# Fitting a helical minibinder to an oily helical surface

How does a small protein hold on to a surface made largely of hydrocarbon? The target, a glycosyl transferase family 3 N-terminal domain-containing protein from Sphingomonadales, presents helices rich in leucine, isoleucine and valine, interspersed with polar and charged groups. Nonpolar side chains offer no hydrogen bonds to guide a partner, so shape matters, and any polar group buried alongside them needs compensation for the water it loses.

Target sequence: MSSFLFSRQPPKDQPATQKRHNGVPPQQDVAAALRGMIEVQSITTSAIFAMLVSKGVLTSEEAAGYMAQIAGVLERDVAAPAGPQAGAMLDRYGQALVAAGD

The starting binder, with 87 residues in four helices: MKEEEIKSFVKGSIKIFKYILEAADDPNVNLEEFEKNFKELREELFEEVKDFILSDEFVKLYKKATVEGDEKAYEEFLKMLEELINE

Here is the predicted structure of the unmutated complex.
């Protein structure tokens, strides 16, 4: 996990003008890595709901409803901007499911 | 038992999201301890969902992307999600 967290820093594949982020402040590196983990978690959660809709286990509206429940909890319980940002990501995926899966 | 399984997944997902987000706000986070606990939480969520996931291929990718942190598996998972949404 630790190498996974830090390997998600954007500059890893940067072209010749920027080298590795060695010596960058640890808090900035940690925050970027944890943001990447939120994206991974948001995508994997959304993919599970999309799979359930694709297989007919849920309607797209039901799946979006569950995703909105998760988003709402994060928006209320986790301090801005992180909670609202994570919630908005899930809401976007939920709306995409409704638009696509009707 | 569809509804109970989905509700359990929702609760487990909230738990994991909160854990990550609380760690991001903690200036004193021990990254090694966080990594260990995060892996355990993902493994717990995986055990809850594997029985209602309908595809062995999906289960394999889910575990590689979330528990093992495999970058290639994550990219394949993202493509799968995009395909499902665009249908």
């Amino acid at each position: 996990m630790s190498s996974f967290l830090f390997s998600r820093q954007p500059p890893k594949d940067q072209p010749a003008t920027q080298k590795r982020h060695n010596g960058v402040p640890p808090q900035q590196d940690v925050a970027a890595a944890l943001r990447g983990m939120i994206e991974v978690q948001s995508i994997t959660t959304s993919a599970i709901f999309a799979m359930l809709v694709s297989k007919g286990v849920l309607t797209s509206e039901e799946a979006a409803g569950y995703m909105a429940q998760i988003a709402g909890v994060l928006e209320r319980d986790v301090a801005a901007p992180a909670g609202p940002q994570a919630g908005a990501m899930l809401d976007r995926y939920g709306q995409a499911l409704v638009a696509a899966g009707d | 038992m569809k509804e109970e399984e989905i509700k359990s997944f929702v609760k487990g997902s909230i738990k994991i999201f909160k854990y990550i987000l609380e760690a991001a706000d903690d200036p004193n986070v021990n990254l090694e301890e966080f990594e260990k606990n995060f892996k355990e939480l993902r493994e717990e969520l995986f055990e809850e969902v594997k029985d209602f996931i309908l595809s062995d291929e999906f289960v394999k990718l889910y575990k590689k992307a979330t528990v093992e942190g495999d970058e290639k598996a994550y990219e394949e998972f993202l493509k799968m999600l995009e395909e499902l949404i665009n249908e």

All structures and outcomes here come from computational modelling, and none is measured. Each trial makes its replacements in the incumbent, the best design so far, and is judged against it.

## 1. R42N

What happens when an arginine in the binder's second helix becomes asparagine?

Prediction: binding is essentially unchanged. R42 rests against target M1, whereas the shorter N42 hydrogen-bonds to target Q41. Binder L21 and L84 also lose contacts, so gains and losses may cancel. The starting design remains the incumbent.

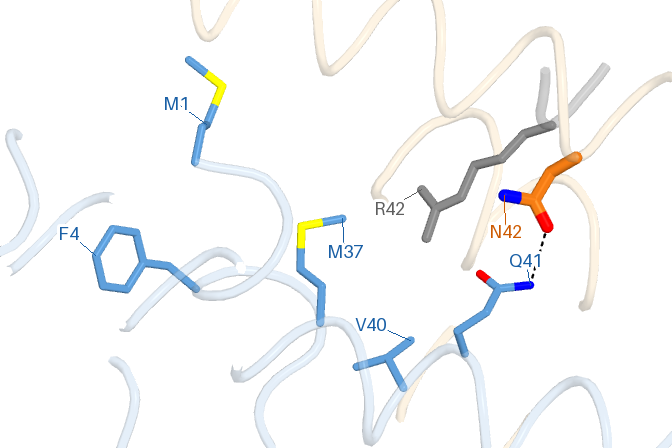
R42N near target M1, M37, V40 and Q41, with the old side chain gray, the new one orange and target residues blue. The close-ups each come from a single predicted structure, whose polar contacts are dashed; some don't hold up in repeat predictions, and the text doesn't count them.

## 2. F77H

Can histidine stand in for phenylalanine in the fourth helix?

Prediction: binding is reduced, and the replacement is dropped. F77 covers target I43, T44 and A47, but H77 reaches only I43. A smaller, more polar ring is probably a poorer cover for this mostly nonpolar patch.

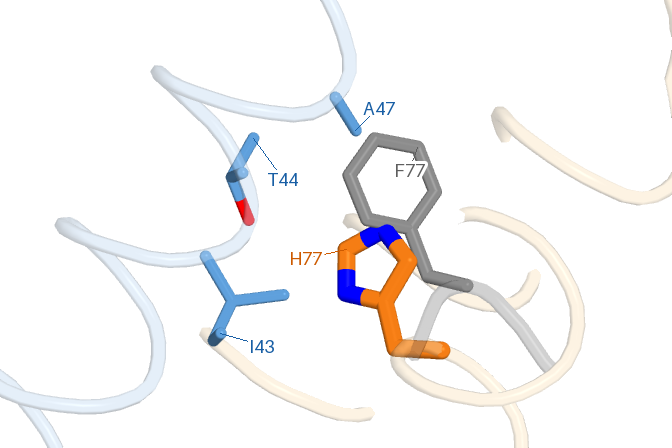
F77H beside target I43, T44 and A47.

## 3. E35R and E71Q

What follows from reversing a charge in the second helix and neutralizing one in the fourth?

Prediction: the pair is computed to be unfavorable and is not kept. E35 hydrogen-bonds to target S2, and E71 grazes target S7 and R8; neither new residue holds a steady contact. Binder F38 and R42 also leave target M1. A looser hold on the target's N-terminus may be responsible, but the replacements cannot be judged separately.

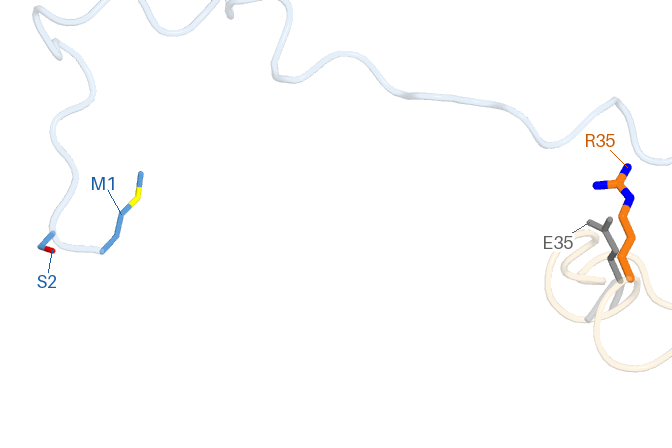
E35R near target M1 and S2.

## 4. F38L

How does the second helix respond to leucine in place of an aromatic ring?

Prediction: binding is improved, and this design becomes the incumbent. F38 lies against target M1 and M37, while L38 only brushes M37. Elsewhere, binder L21 gains target A86, and binder R42 trades target M1 for a hydrogen bond to Q41. Since position 38 itself loses contact, the benefit may be indirect, with a smaller side chain letting its neighbors settle.

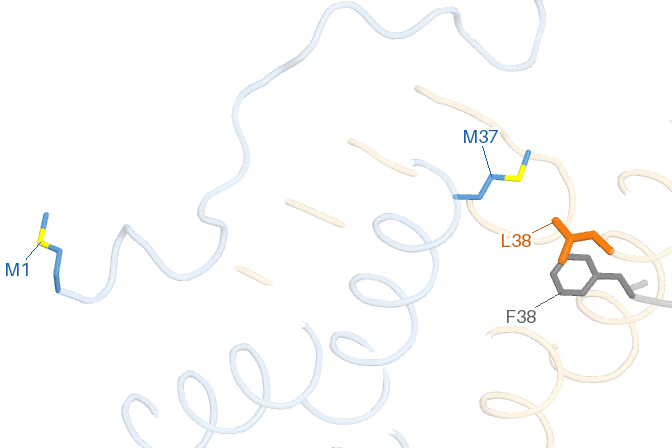
F38L with target M1 and M37.

## 5. I6M and I16S

Suppose two isoleucines in the first helix become methionine and serine. What then?

Prediction: binding is greatly reduced, and the pair is rejected. In the incumbent, I6 meets target L58 and Y66, and I16 lies along target Q41. The variant cannot be placed reliably, so its contacts are unknown. Losing branched hydrocarbon at either position could weaken the helix's fit.

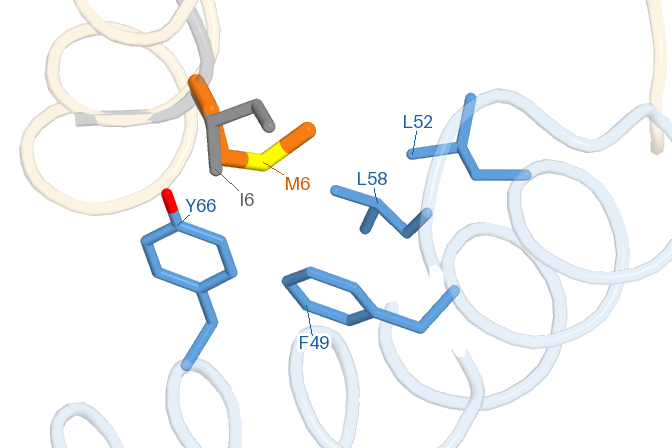
I6M with target F49, L52, L58 and Y66.

## 6. I16N and F17T

Will the middle of the first helix accept two polar neighbors?

Prediction: these replacements are expected to hurt severely and are discarded. Besides the contact between I16 and target Q41, they remove the F17 ring from a pocket lined by target I38, Q41, S42, T45, I70, L74 and L90. Again no dependable binding arrangement emerges. Small polar groups probably suit this surface poorly, though each one's share is unknown.

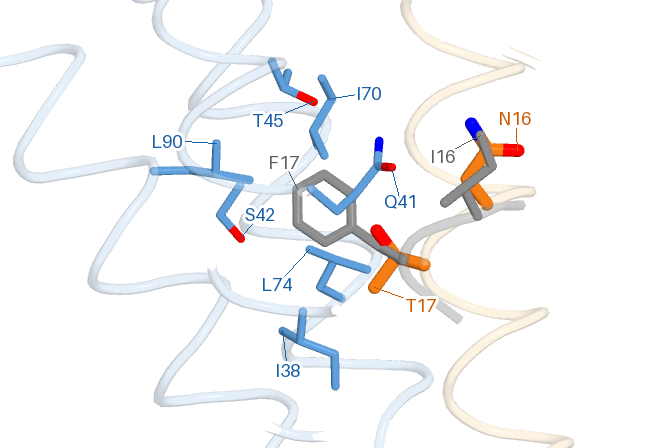
F17T and I16N with target I38, Q41, S42, T45, I70, L74 and L90.

## 7. M1L and E3Q

How much do two replacements at the binder's N-terminus matter?

Prediction: binding is about unchanged, so the incumbent stays. Binder M1 has no persistent partner, and L1 just reaches target V57. Position 3 skims target Y66 as either glutamate or glutamine. Such marginal contacts seem to leave little to gain or lose.

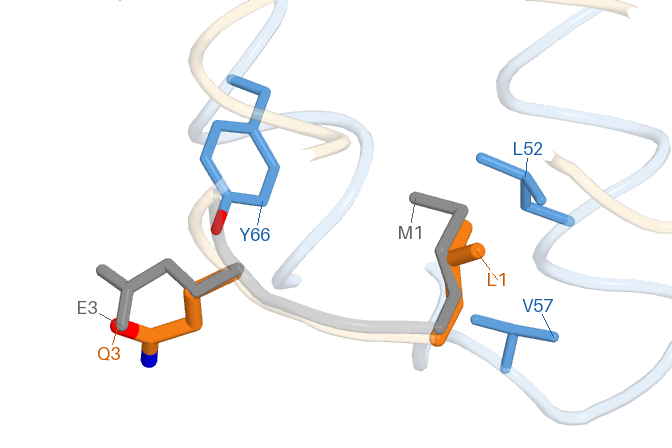
M1L and E3Q near target L52, V57 and Y66.

## 8. I14M and K18L

What do methionine and leucine do on successive turns of the first helix?

Prediction: the combination is computed to be strongly unfavorable and is abandoned. I14 sits against target I70 and V73, and K18 forms a salt bridge with target D77. The binder shifts, and neither new side chain keeps a steady contact. Leucine cannot pair with a carboxylate, and methionine may fit less well than isoleucine; either could contribute.

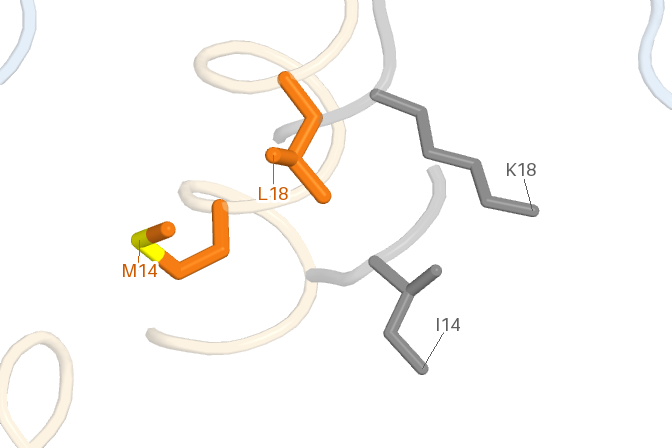
I14M and K18L, with the old binder overlaid on the new pose and no target residue near enough to draw.

## 9. F34L and L54I

What comes of exchanging nonpolar residues in the second helix and the loop after it?

Prediction: binding is effectively unchanged, and neither replacement is adopted. At binder position 34, leucine keeps phenylalanine's contacts with target L34 and M37, suggesting that the ring is dispensable. I54 sits closer to target K55 than L54 does, and the second helix adds contacts with target A33 and M37, while binder V49 leaves target I48.

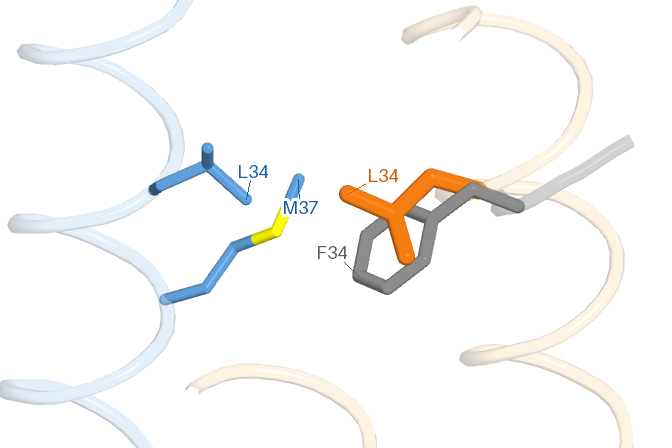
Binder F34L against target L34 and M37.

## 10. L21G and E87F

What is the net effect of glycine in the first helix and phenylalanine at the C-terminus?

Prediction: binding is reduced, and the incumbent stands. L21 nestles among target I38, L74, V78, A82 and A86, a hollow that glycine cannot fill. F87 reaches target A96, L97 and A100, where E87 hardly makes contact, but the binder shifts and loses contacts with target I48 and L52. The new terminal patch apparently cannot offset the losses, and glycine may also destabilize the helix.

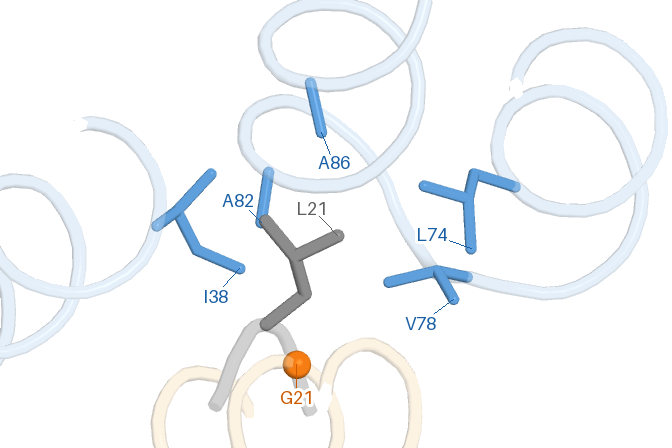
L21G with target I38, L74, V78, A82 and A86.

## 11. N28R

Does arginine in the loop between the first two helices make a difference?

Prediction: it is expected to hurt and is left out. Neither N28 nor R28 touches the target steadily. The binder shifts and its A23 gains target L34, but these contacts do not explain the result.

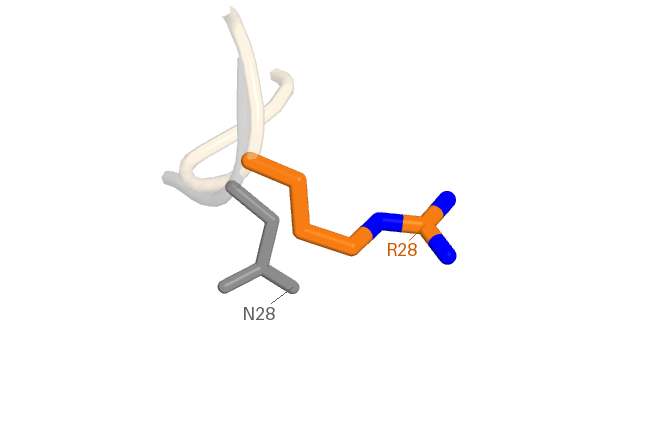
N28R, with no target residue close enough to draw.

## 12. V10A and F17L

What if two residues in the first helix shrink but stay nonpolar?

Prediction: binding is reduced, so the pair is set aside. A10 keeps target I70 but loses valine's contact with Y66. L17 retains target I38, Q41 and L74 while giving up S42, T45, I70 and L90. A new salt bridge from binder D25 to target R35 does not make up for what looks like an underfilled interface.

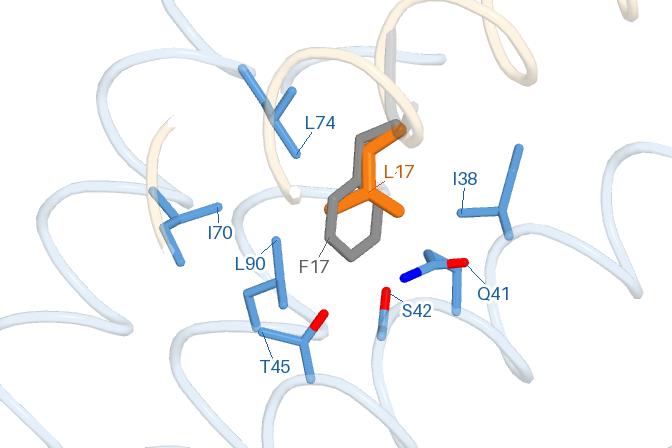
F17L among target I38, Q41, S42, T45, I70, L74 and L90.

## 13. I16T and Y62T

How does threonine fare in the first and third helices?

Prediction: the pair is computed to be unfavorable and is not retained. T16, branched like isoleucine, still meets target Q41. Y62 spans target T44 and I48, whereas T62 only grazes T44. As the binder shifts, its F9 loses target T45 and its F58 loses I48. Thinner coverage of this target helix is a plausible cause, although T16 may contribute too.

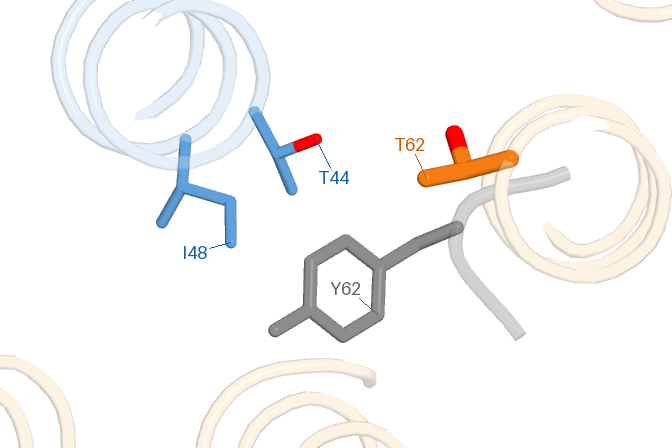
Y62T beside target T44 and I48.

## 14. I14A and I20M

What results from shortening one isoleucine of the first helix and lengthening another?

Prediction: binding is sharply reduced, and the incumbent is kept. A14 holds target V73 but loses I70. I20 contacts target L34, M37 and I38; M20 exchanges L34 for Q41. The binder shifts, and its third helix loses contacts with target T44 and I48. These isoleucines may help set the binder's position, though neither is tested alone.

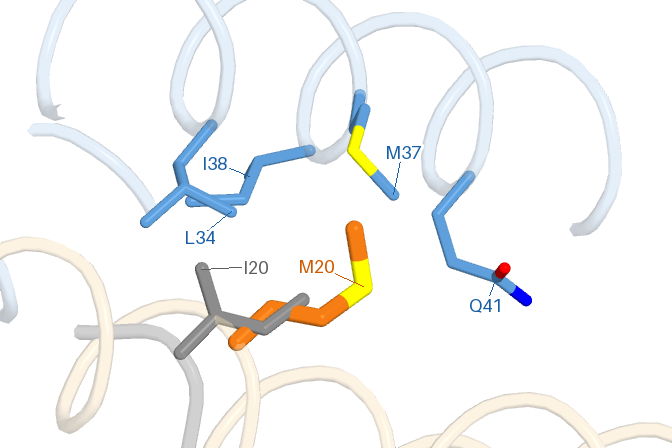
I20M with target L34, M37, I38 and Q41.

## 15. F17S and V29I

What about serine in the first helix, together with isoleucine in the following loop?

Prediction: this is expected to hurt, and it is not carried forward. Of the pocket around F17, serine touches only target L74. Position 29 remains marginal, skimming target V30 and L34 instead of Q27 and V30. The binder shifts, and its L21 loses target L74 and A82. The vacated pocket is the likelier cause.

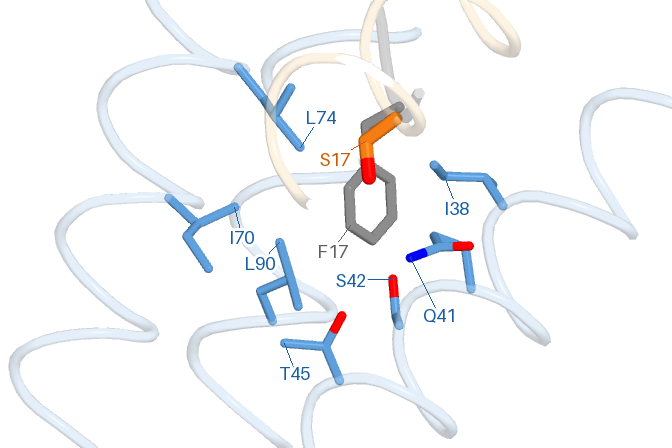
F17S with target I38, Q41, S42, T45, I70, L74 and L90.

## 16. F17Y and F77W

How does the interface respond when two phenylalanines become larger aromatics?

Prediction: binding is greatly reduced, and both replacements are dropped. Y17 keeps the pocket contacts except target T45, and hydrogen-bonds to the side chain and backbone of target S42. W77 touches target T44 as well as A47, the incumbent's partner at this position. These contacts do not explain the loss. Crowding or the cost of burying a hydroxyl might, but new hydrogen bonds evidently guarantee nothing.

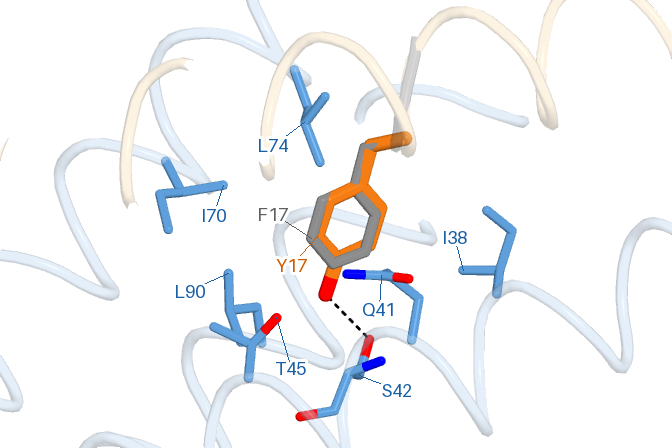
F17Y with target I38, Q41, S42, T45, I70, L74 and L90.

## 17. V10A and I20A

What happens with alanine at two positions in the first helix?

Prediction: the pair is computed to be very unfavorable and is rejected. A10 again loses target Y66, while A20 leaves target L34 and M37 and scarcely reaches I38. Trial 12 shares V10A and suffers less, suggesting that, on this background, I20A costs more than F17L.

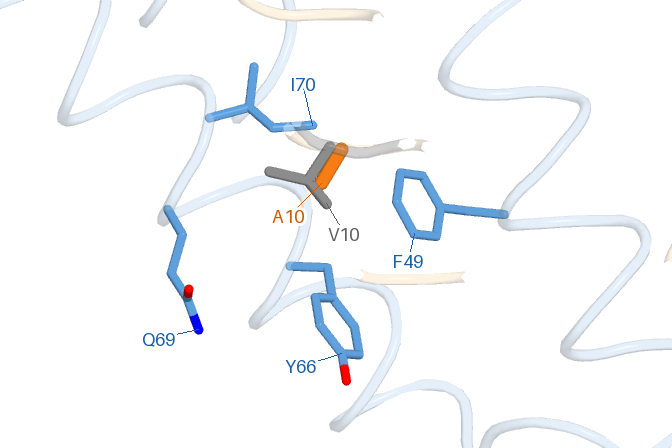
V10A near target F49, Y66, Q69 and I70.

## 18. E35Q and T66L

What do glutamine in the second helix and leucine in the third bring?

Prediction: binding is improved, and this design becomes the incumbent. Position 35 has no steady target contact before or after, and L66 touches target T44 more lightly than T66 does. Binder L78 gains target V40, while L21, Y62 and Y74 each lose contact with part of the target. The contacts offer no clear explanation. Leucine's greater helix preference or the removal of a charge could help, but neither replacement is isolated.

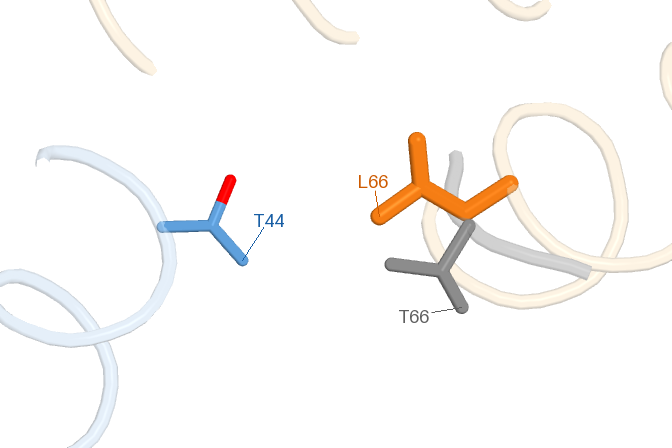
T66L beside target T44.

## What this target wants from a binder

The best design is the incumbent from trial 18, carrying F38L, E35Q and T66L. Its predicted binding is greatly improved over the start, and its interface is modelled with confidence.

Final sequence: MKEEEIKSFVKGSIKIFKYILEAADDPNVNLEEFQKNLKELREELFEEVKDFILSDEFVKLYKKALVEGDEKAYEEFLKMLEELINE

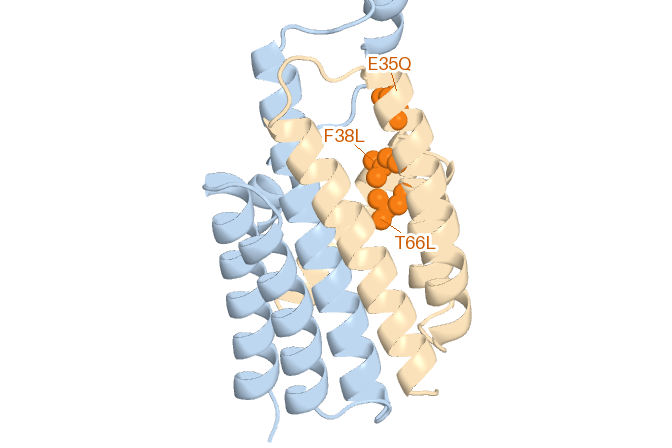
The final complex, with the target pale blue, the binder pale orange and side chains that differ from the start shown as orange spheres.

The predictions favor an intact nonpolar face on the binder's first helix. F17 fills the pocket around target I38, I70, L74 and L90, flanked by the branched side chains of V10, I14, I20 and L21. I6 and F9 extend this face, I16 lies along target Q41, and K18 supplies a positive charge for target D77. The evidence here comes from paired replacements, so it supports the whole face more firmly than any one residue.

On the other helices, the predictions favor nonpolar cover for the target stretch from V40 to M51, supplied by binder residues including F58, Y62, F77 and L81. Phenylalanine is preferred to histidine at 77, and leucine to phenylalanine at 38, while position 34 appears to accept either leucine or phenylalanine. Q35 and L66 are favored as a pair, and the tested changes at 1, 3, 42 and 54 appear tolerated.

The predictions argue against shrinking the first helix's contact residues or making them polar, against giving up I14 and K18 together, against enlarging both F17 and F77, and against arginine at 28. Above all, they favor overall fit over added contacts, since both improvements come from side chains that touch the target no more than those they replace.